# Mutating a minibinder against CutC

An arginine in a loop of CutC, a bacterial protein of the PF03932 family, sits at the center of a cluster of binder side chains, some greasy and some charged. The rest of this site is mostly polar loop residues. All structures and binding outcomes here come from computation, with nothing measured in a lab.

Target sequence: MLLEVIATTVGDAIMAERGGADRIELITGISEGGLTPSLALIEKVREAVSIPVRVMVRPHARSFQYDEEDIETMRRDIVHIGSVGGLDLVMGMLRHDGTVDEENLKILLDAANGIKVTFHRAFDEVRNQAEALDVLSQYPEITDILTSGGCKTAPEGADQLAKLVRLTAGQSISILAGAGLTEQGLESFLRQSGVSRVHFGSAVRQDGDPLKPINPEYLQHIRTIINEWKR

Starting binder, 84 residues: MKLPLPMSPDDLEWYVGQARKQAEVAEENGYDYPAARDLVEFLAFVKEEFGLSDEQFEAFKAAVAEEMPSFLEVFRRAEERVAR

Predicted complex (target, then binder):
Amino acid sequence: MLLEVIATTVGDAIMAERGGADRIELITGISEGGLTPSLALIEKVREAVSIPVRVMVRPHARSFQYDEEDIETMRRDIVHIGSVGGLDLVMGMLRHDGTVDEENLKILLDAANGIKVTFHRAFDEVRNQAEALDVLSQYPEITDILTSGGCKTAPEGADQLAKLVRLTAGQSISILAGAGLTEQGLESFLRQSGVSRVHFGSAVRQDGDPLKPINPEYLQHIRTIINEWKR
Amino acid sequence: MKLPLPMSPDDLEWYVGQARKQAEVAEENGYDYPAARDLVEFLAFVKEEFGLSDEQFEAFKAAVAEEMPSFLEVFRRAEERVAR
């Protein structure tokens, strides 16, 4: 079971590692759903922790349709992140018709030059998740799809998540469940959905507030639940 | 006879929902140029993609307004922002 945690600062990254996270998603602008962090923050986080870090590449929060200037901005961010070394990426882009923007995906994956990618919650805005999964599974660089099953929260989407898990059986791509996960009902959610990777945001922060610090004790408790659930 | 839209029921539902979401973003961002432009361009995409006449385009916008009563005012403000 892989445990990924959202970090927005160097301190968040250190607390996530201390609390038992397996991987970090590094963002800025958590109230916007996560945007590309500054290169300085990226460098400092890379230096501060030894667990894998995946960096958001998302230039704005208005939509997941990107024009040529957006794509060039993202491409340059990818090149800069790649030159730091030892980092992976998070991205996602759609066409107006609700399909994966495969043309721009190819452009950005080429710039990533073999770096691993999470396709983020743009996946929850596609018109057909099974068809989008088929497209994304053609790209070995994409190791994860972060999704709530197309619902506001992952618990609400647990049945769709279970379907996606079955569709990924025997493939290199994995479902990463995220949005609204908390310790409450976590074991029931894991049983219903069958996911092997989970992504936490506000539930591991003080008062469940996305703008407050990560509490490593909350995260340690979630780690314990996950470890015992294997049984 | 009812003026038909050259859109399947599934297409109509999908694009009405997307137009509403784009309009909500434009309103939430105070009609700043990027958000206003995105809404105007999305509606233009729908009109072009389905070959809507001007009358059919007004019918499409009316369908969005059924789900979002403020839509026509929001779209008008977005158009004005883009034109300036």

That arginine is the target's Arg62, met by binder residues Val25, Pro34, Arg37 and Asp38. The binder's first two helices also reach the target's His96 to Gly98, Val126 and Arg127. Every mutation below is made in the binder and compared with the current lead, which begins as the starting design.

## Round 1: phenylalanine 42 to methionine

Phe42, in helix 2, rests against target His96. The mutant ranks worse and is dropped. Methionine still reaches the histidine, but a flexible chain probably fits it less well than a flat ring.

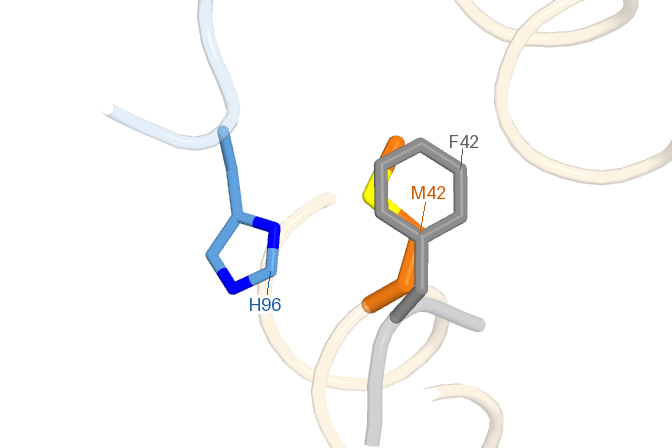
Phenylalanine 42 to methionine beside His96, with the old side chain gray, the new one orange and target residues blue. Only one of the repeated predictions is pictured each time, with dashes for its possible hydrogen bonds; the text goes by what most predictions agree on, which may be fewer bonds.

## Round 2: aspartate 11 to serine, alanine 35 to valine

Asp11, in helix 1, forms a salt bridge with target Arg127, while Ala35, in helix 2, grazes target Arg62. Predicted binding is far weaker, so the lead stays. The model cannot place this variant reliably. Losing the charge pair is a plausible cause, though the bulkier valine could also contribute.

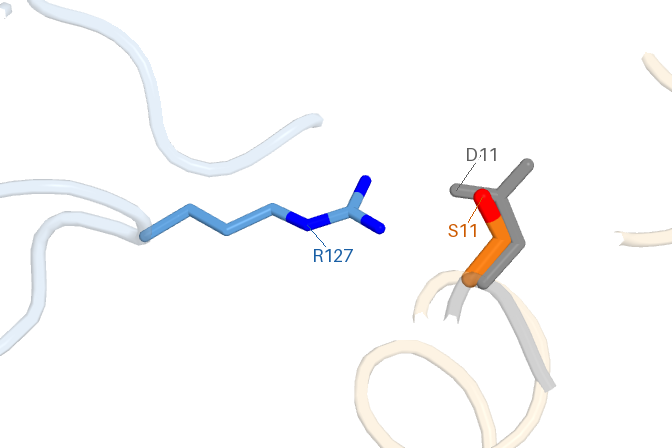
Aspartate 11 to serine near target Arg127, overlaid on the lead's pose.

## Round 3: phenylalanine 75 to alanine

Phe75, in helix 4, has no consistent contact with CutC. The ranking hardly moves, and the lead is unchanged. Alanine makes no contact either, as fits a position outside the interface.

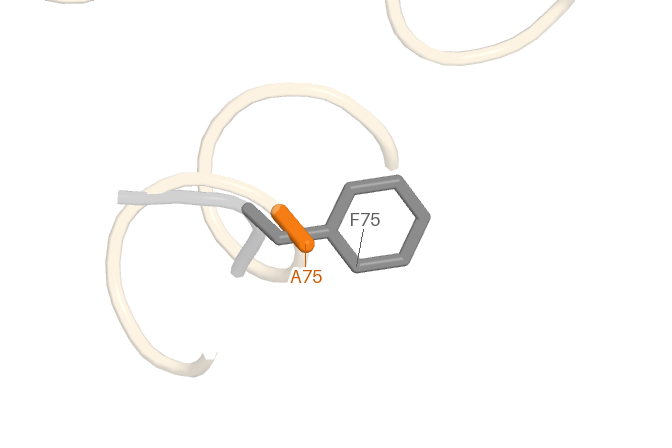
Phenylalanine 75 to alanine, with no target residue close enough to show.

## Round 4: tryptophan 14 to phenylalanine, proline 34 to alanine

Trp14, in helix 1, lies against target Asp97, Gly98, Val126 and Arg127. Pro34, in helix 2, touches target Arg62. The pair outperforms in silico and becomes the current lead.

Phe14 keeps its contacts except for Val126, and Ala34 still meets Arg62. The smaller ring may settle more easily between the loops, or alanine may suit the helix better. Neither mutation is tested alone, so the credit cannot be assigned.

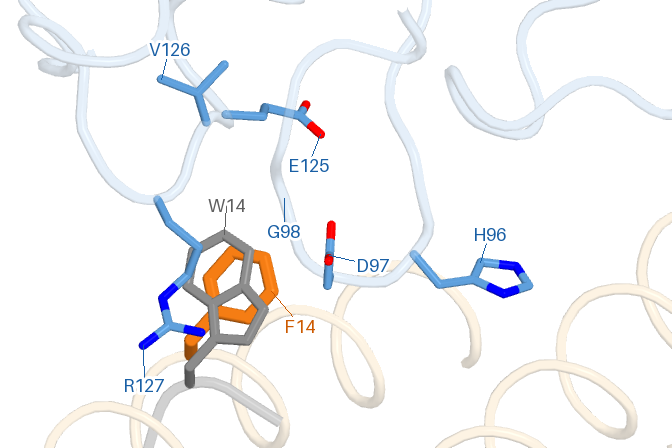
Tryptophan 14 to phenylalanine among target His96, Asp97, Gly98, Glu125, Val126 and Arg127.

## Round 5: alanine 34 to threonine, phenylalanine 42 to methionine

Ala34 touches target Arg62, and Phe42 touches target His96. By the model, this variant is much less likely to bind, and it is discarded. No dependable pose emerges. Met42 was already a setback alone, and a branched threonine may add crowding near Arg62.

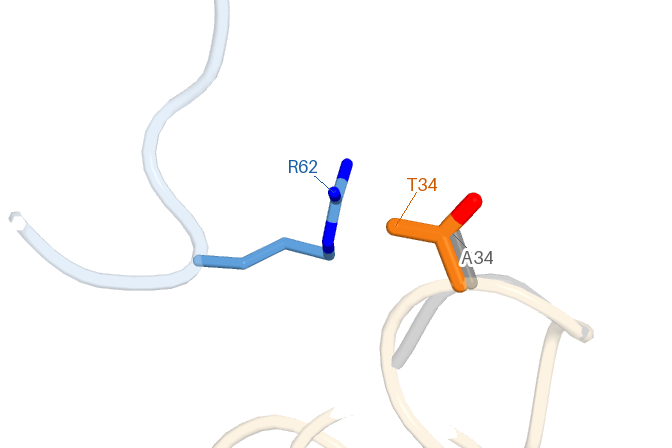
Alanine 34 to threonine near target Arg62, overlaid on the lead's pose.

## Round 6: glutamine 18 to lysine

Gln18, in helix 1, only brushes target Glu125. The mutant ranks far worse, and glutamine stays. Its placement on CutC is uncertain, so contacts offer no explanation. A positive charge near the glutamate is evidently not enough.

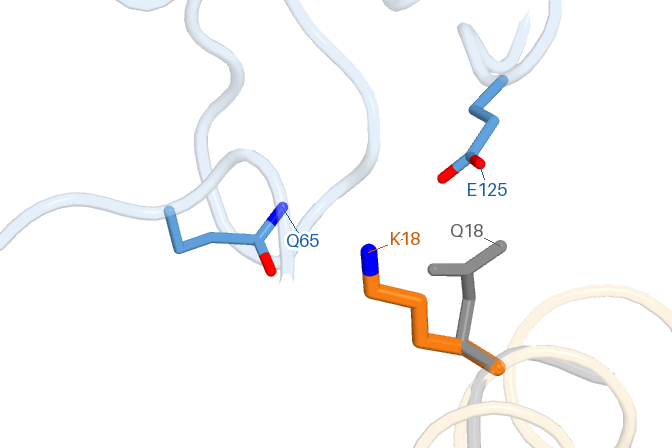
Glutamine 18 to lysine near target Gln65 and Glu125, overlaid on the lead's pose.

## Round 7: serine 70 to glycine

Ser70, in helix 4, does not steadily touch the target. Predicted binding is about the same, and the mutation is not kept. Glycine can loosen a helix, but no cost shows here, away from the interface.

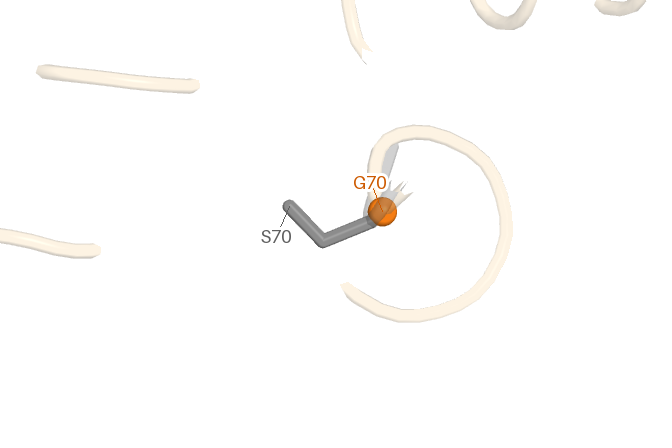
Serine 70 to glycine, with no target residue within drawing range.

## Round 8: glutamine 18 to arginine

Gln18 still makes just its glancing contact with target Glu125. This mutation is predicted to boost binding and joins the lead.

Arg18 lies against Glu125 and forms a salt bridge with it. Since lysine carries the same charge and fared badly, geometry is the likely difference. Arginine reaches further, and its flat guanidinium group can offer paired hydrogen bonds to a carboxylate.

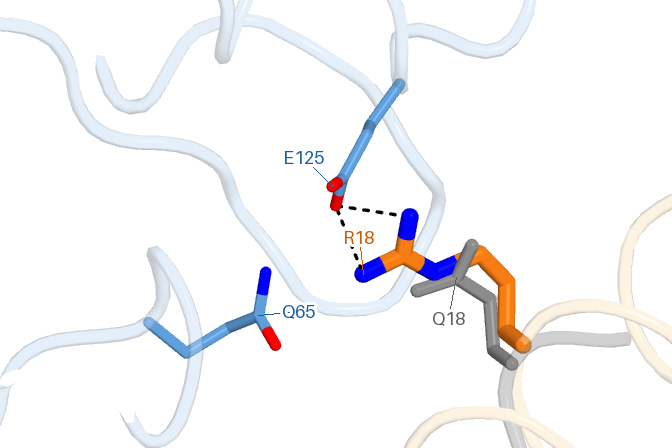
Glutamine 18 to arginine beside target Gln65 and Glu125.

## Round 9: aspartate 11 to proline

Asp11 pairs with target Arg127. The mutant underperforms badly in silico and is set aside. Pro11 makes no steady target contact, and the binder's Phe14 trades target Asp97 for Val126. The lost salt bridge probably matters, as suspected with serine, and proline may also distort helix 1.

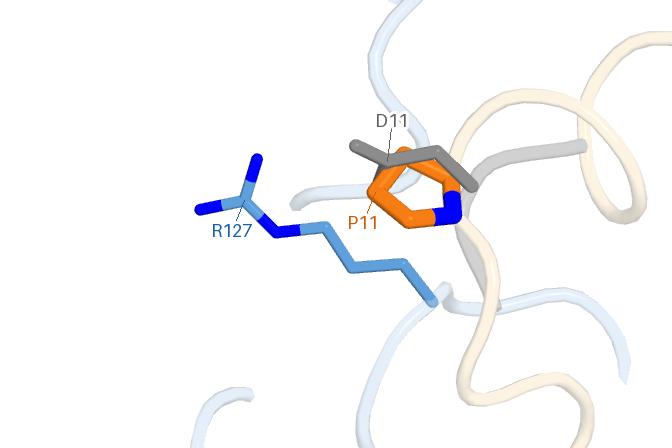
Aspartate 11 to proline beside target Arg127.

## Round 10: alanine 36 to serine

Ala36 sits in helix 2 without a lasting target contact. The variant ranks about level with the lead, which stands. Serine makes no contact either, so its hydroxyl seems to add nothing.

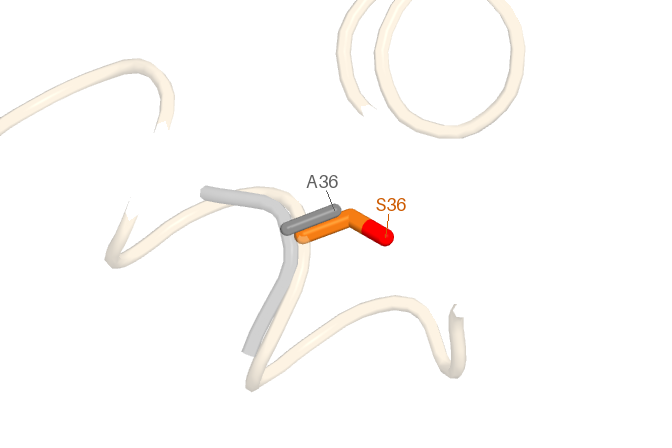
Alanine 36 to serine, with no target residue near enough to appear.

## Round 11: tyrosine 15 to arginine

Tyr15, in helix 1, leans on target Asp97. Predicted binding falls sharply, so tyrosine is retained. The model finds no trustworthy arrangement for the complex. Arginine might seem a natural partner for aspartate, but it gives up the ring's packing and may be repelled by target Arg127.

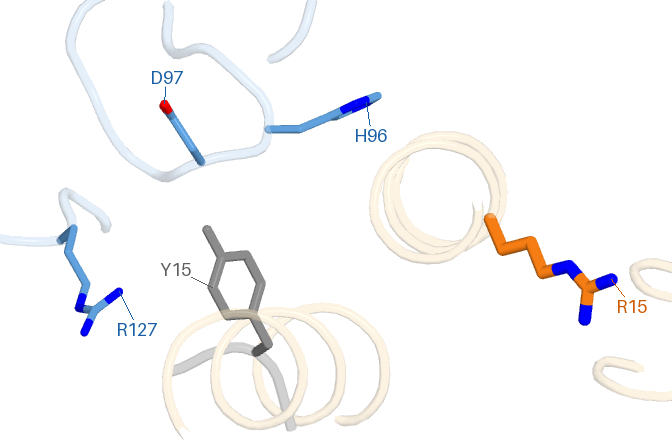
Tyrosine 15 to arginine near target His96, Asp97 and Arg127, overlaid on the lead's pose.

## Round 12: phenylalanine 45 to serine

In the current lead, Phe45 of helix 2 covers target His96 and Asp97. The model rates the mutant far less likely to bind, and it goes no further. Its docking is unresolved, likely because a small polar side chain cannot replace the ring's broad surface.

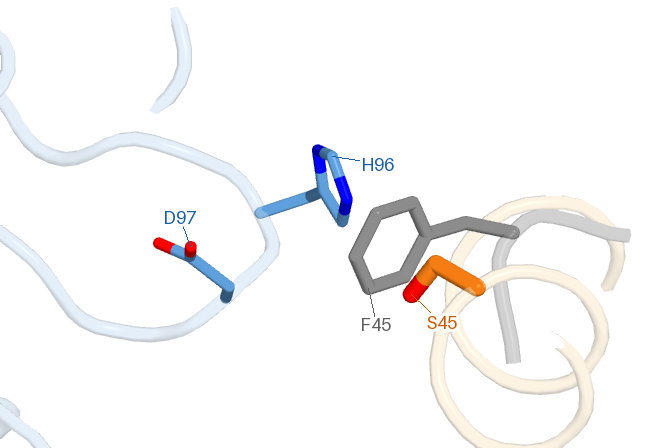
Phenylalanine 45 to serine beside target His96 and Asp97.

## Round 13: glutamine 22 to phenylalanine

Gln22, in helix 1, skims target Arg62 and Ser63. The mutant ranks better and takes over as the current lead. Phe22 sits against Ser63, suggesting that a rigid ring fills space the glutamine occupied only loosely. Even a polar loop offers backbone and carbon atoms to pack against.

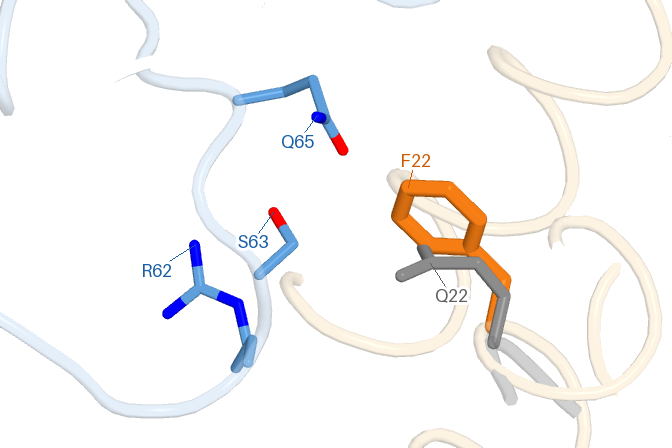
Glutamine 22 to phenylalanine beside target Arg62, Ser63 and Gln65.

## Round 14: arginine 37 to lysine

Arg37, in helix 2, makes a salt bridge with target Asp67 but also lies near the positive target Arg62. Predicted binding is essentially unchanged, and the lead keeps arginine. Lys37 holds no steady target contact, so losing an attraction and relieving a repulsion may roughly cancel.

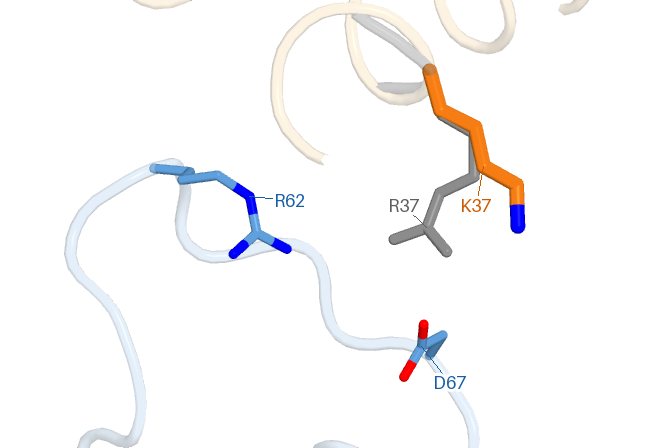
Arginine 37 to lysine beside target Arg62 and Asp67.

## Round 15: alanine 35 to leucine, phenylalanine 45 to leucine

Ala35 lightly contacts target Arg62, and Phe45 spans target His96 and Asp97. Together the mutations are predicted to diminish binding greatly, and neither is kept. No convincing pose results. Leucine could be too bulky at position 35, a poor substitute for the ring at 45, or both.

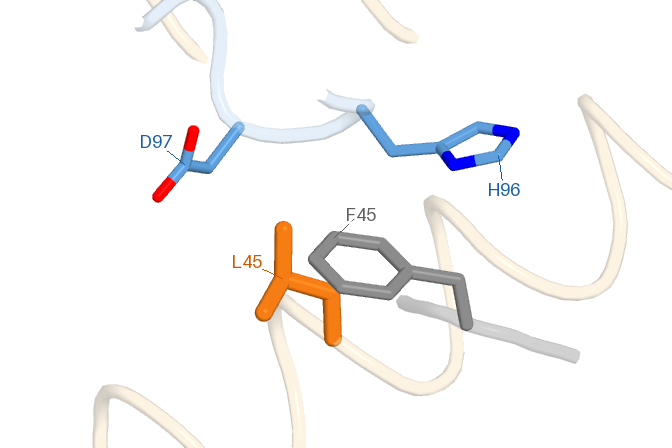
Phenylalanine 45 to leucine beside target His96 and Asp97.

## Round 16: aspartate 11 to glutamate, arginine 18 to aspartate

Asp11 and Arg18 form salt bridges with target Arg127 and Glu125, respectively. The variant ranks far worse, leaving the lead in place. The model cannot settle on a binding mode. Asp18 would face a like charge, which is the more obvious suspect, but the longer Glu11 could also be misaligned.

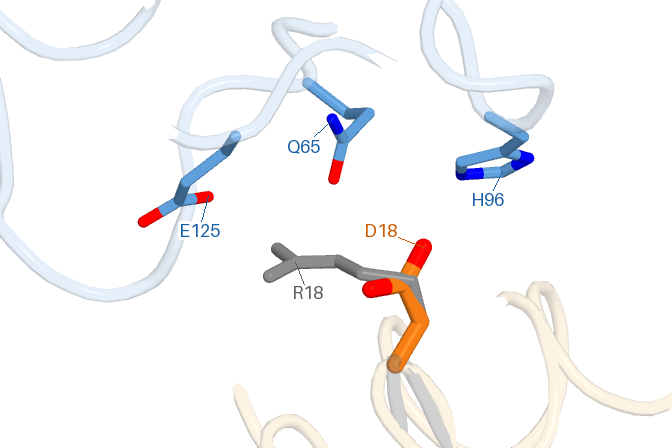
Arginine 18 to aspartate near target Gln65, His96 and Glu125, overlaid on the lead's pose.

## What this target wants from a binder

The best design is the lead from round 13, carrying Phe14, Arg18, Phe22 and Ala34. It ranks far better than the start, and its modelled interface is confident.

Final sequence: MKLPLPMSPDDLEFYVGRARKFAEVAEENGYDYAAARDLVEFLAFVKEEFGLSDEQFEAFKAAVAEEMPSFLEVFRRAEERVAR

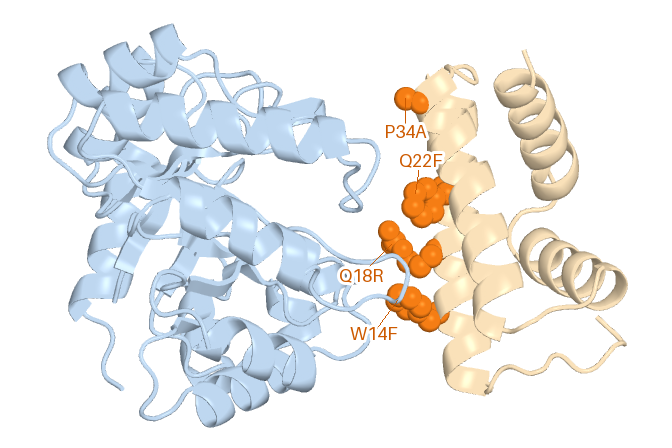
The final complex, with the target pale blue, the binder pale orange and side chains that differ from the start as orange spheres.

The predictions favor well-placed charges, with binder Asp11 facing target Arg127 and binder Arg18 facing target Glu125. Binder Lys21 also pairs with Glu125 in the final model, and binder Asp38 with target Arg62, although neither is probed by mutation.

They also favor aromatic rings against the loops. Binder Phe14, Tyr15, Phe42 and Phe45 cover the target's His96 to Gly98 stretch, and binder Phe22 rests on target Ser63. The binder's compact Val25 and Ala34 pack beside target Arg62. Binder positions 36, 37, 70 and 75 tolerate the substitutions tried.

The predictions argue against removing the charge at binder position 11, using lysine at 18, or swapping the rings at 15, 42 or 45 for nonaromatic side chains. An acid at 18 and extra bulk at 34 or 35 also look risky, though that evidence comes only from paired mutations.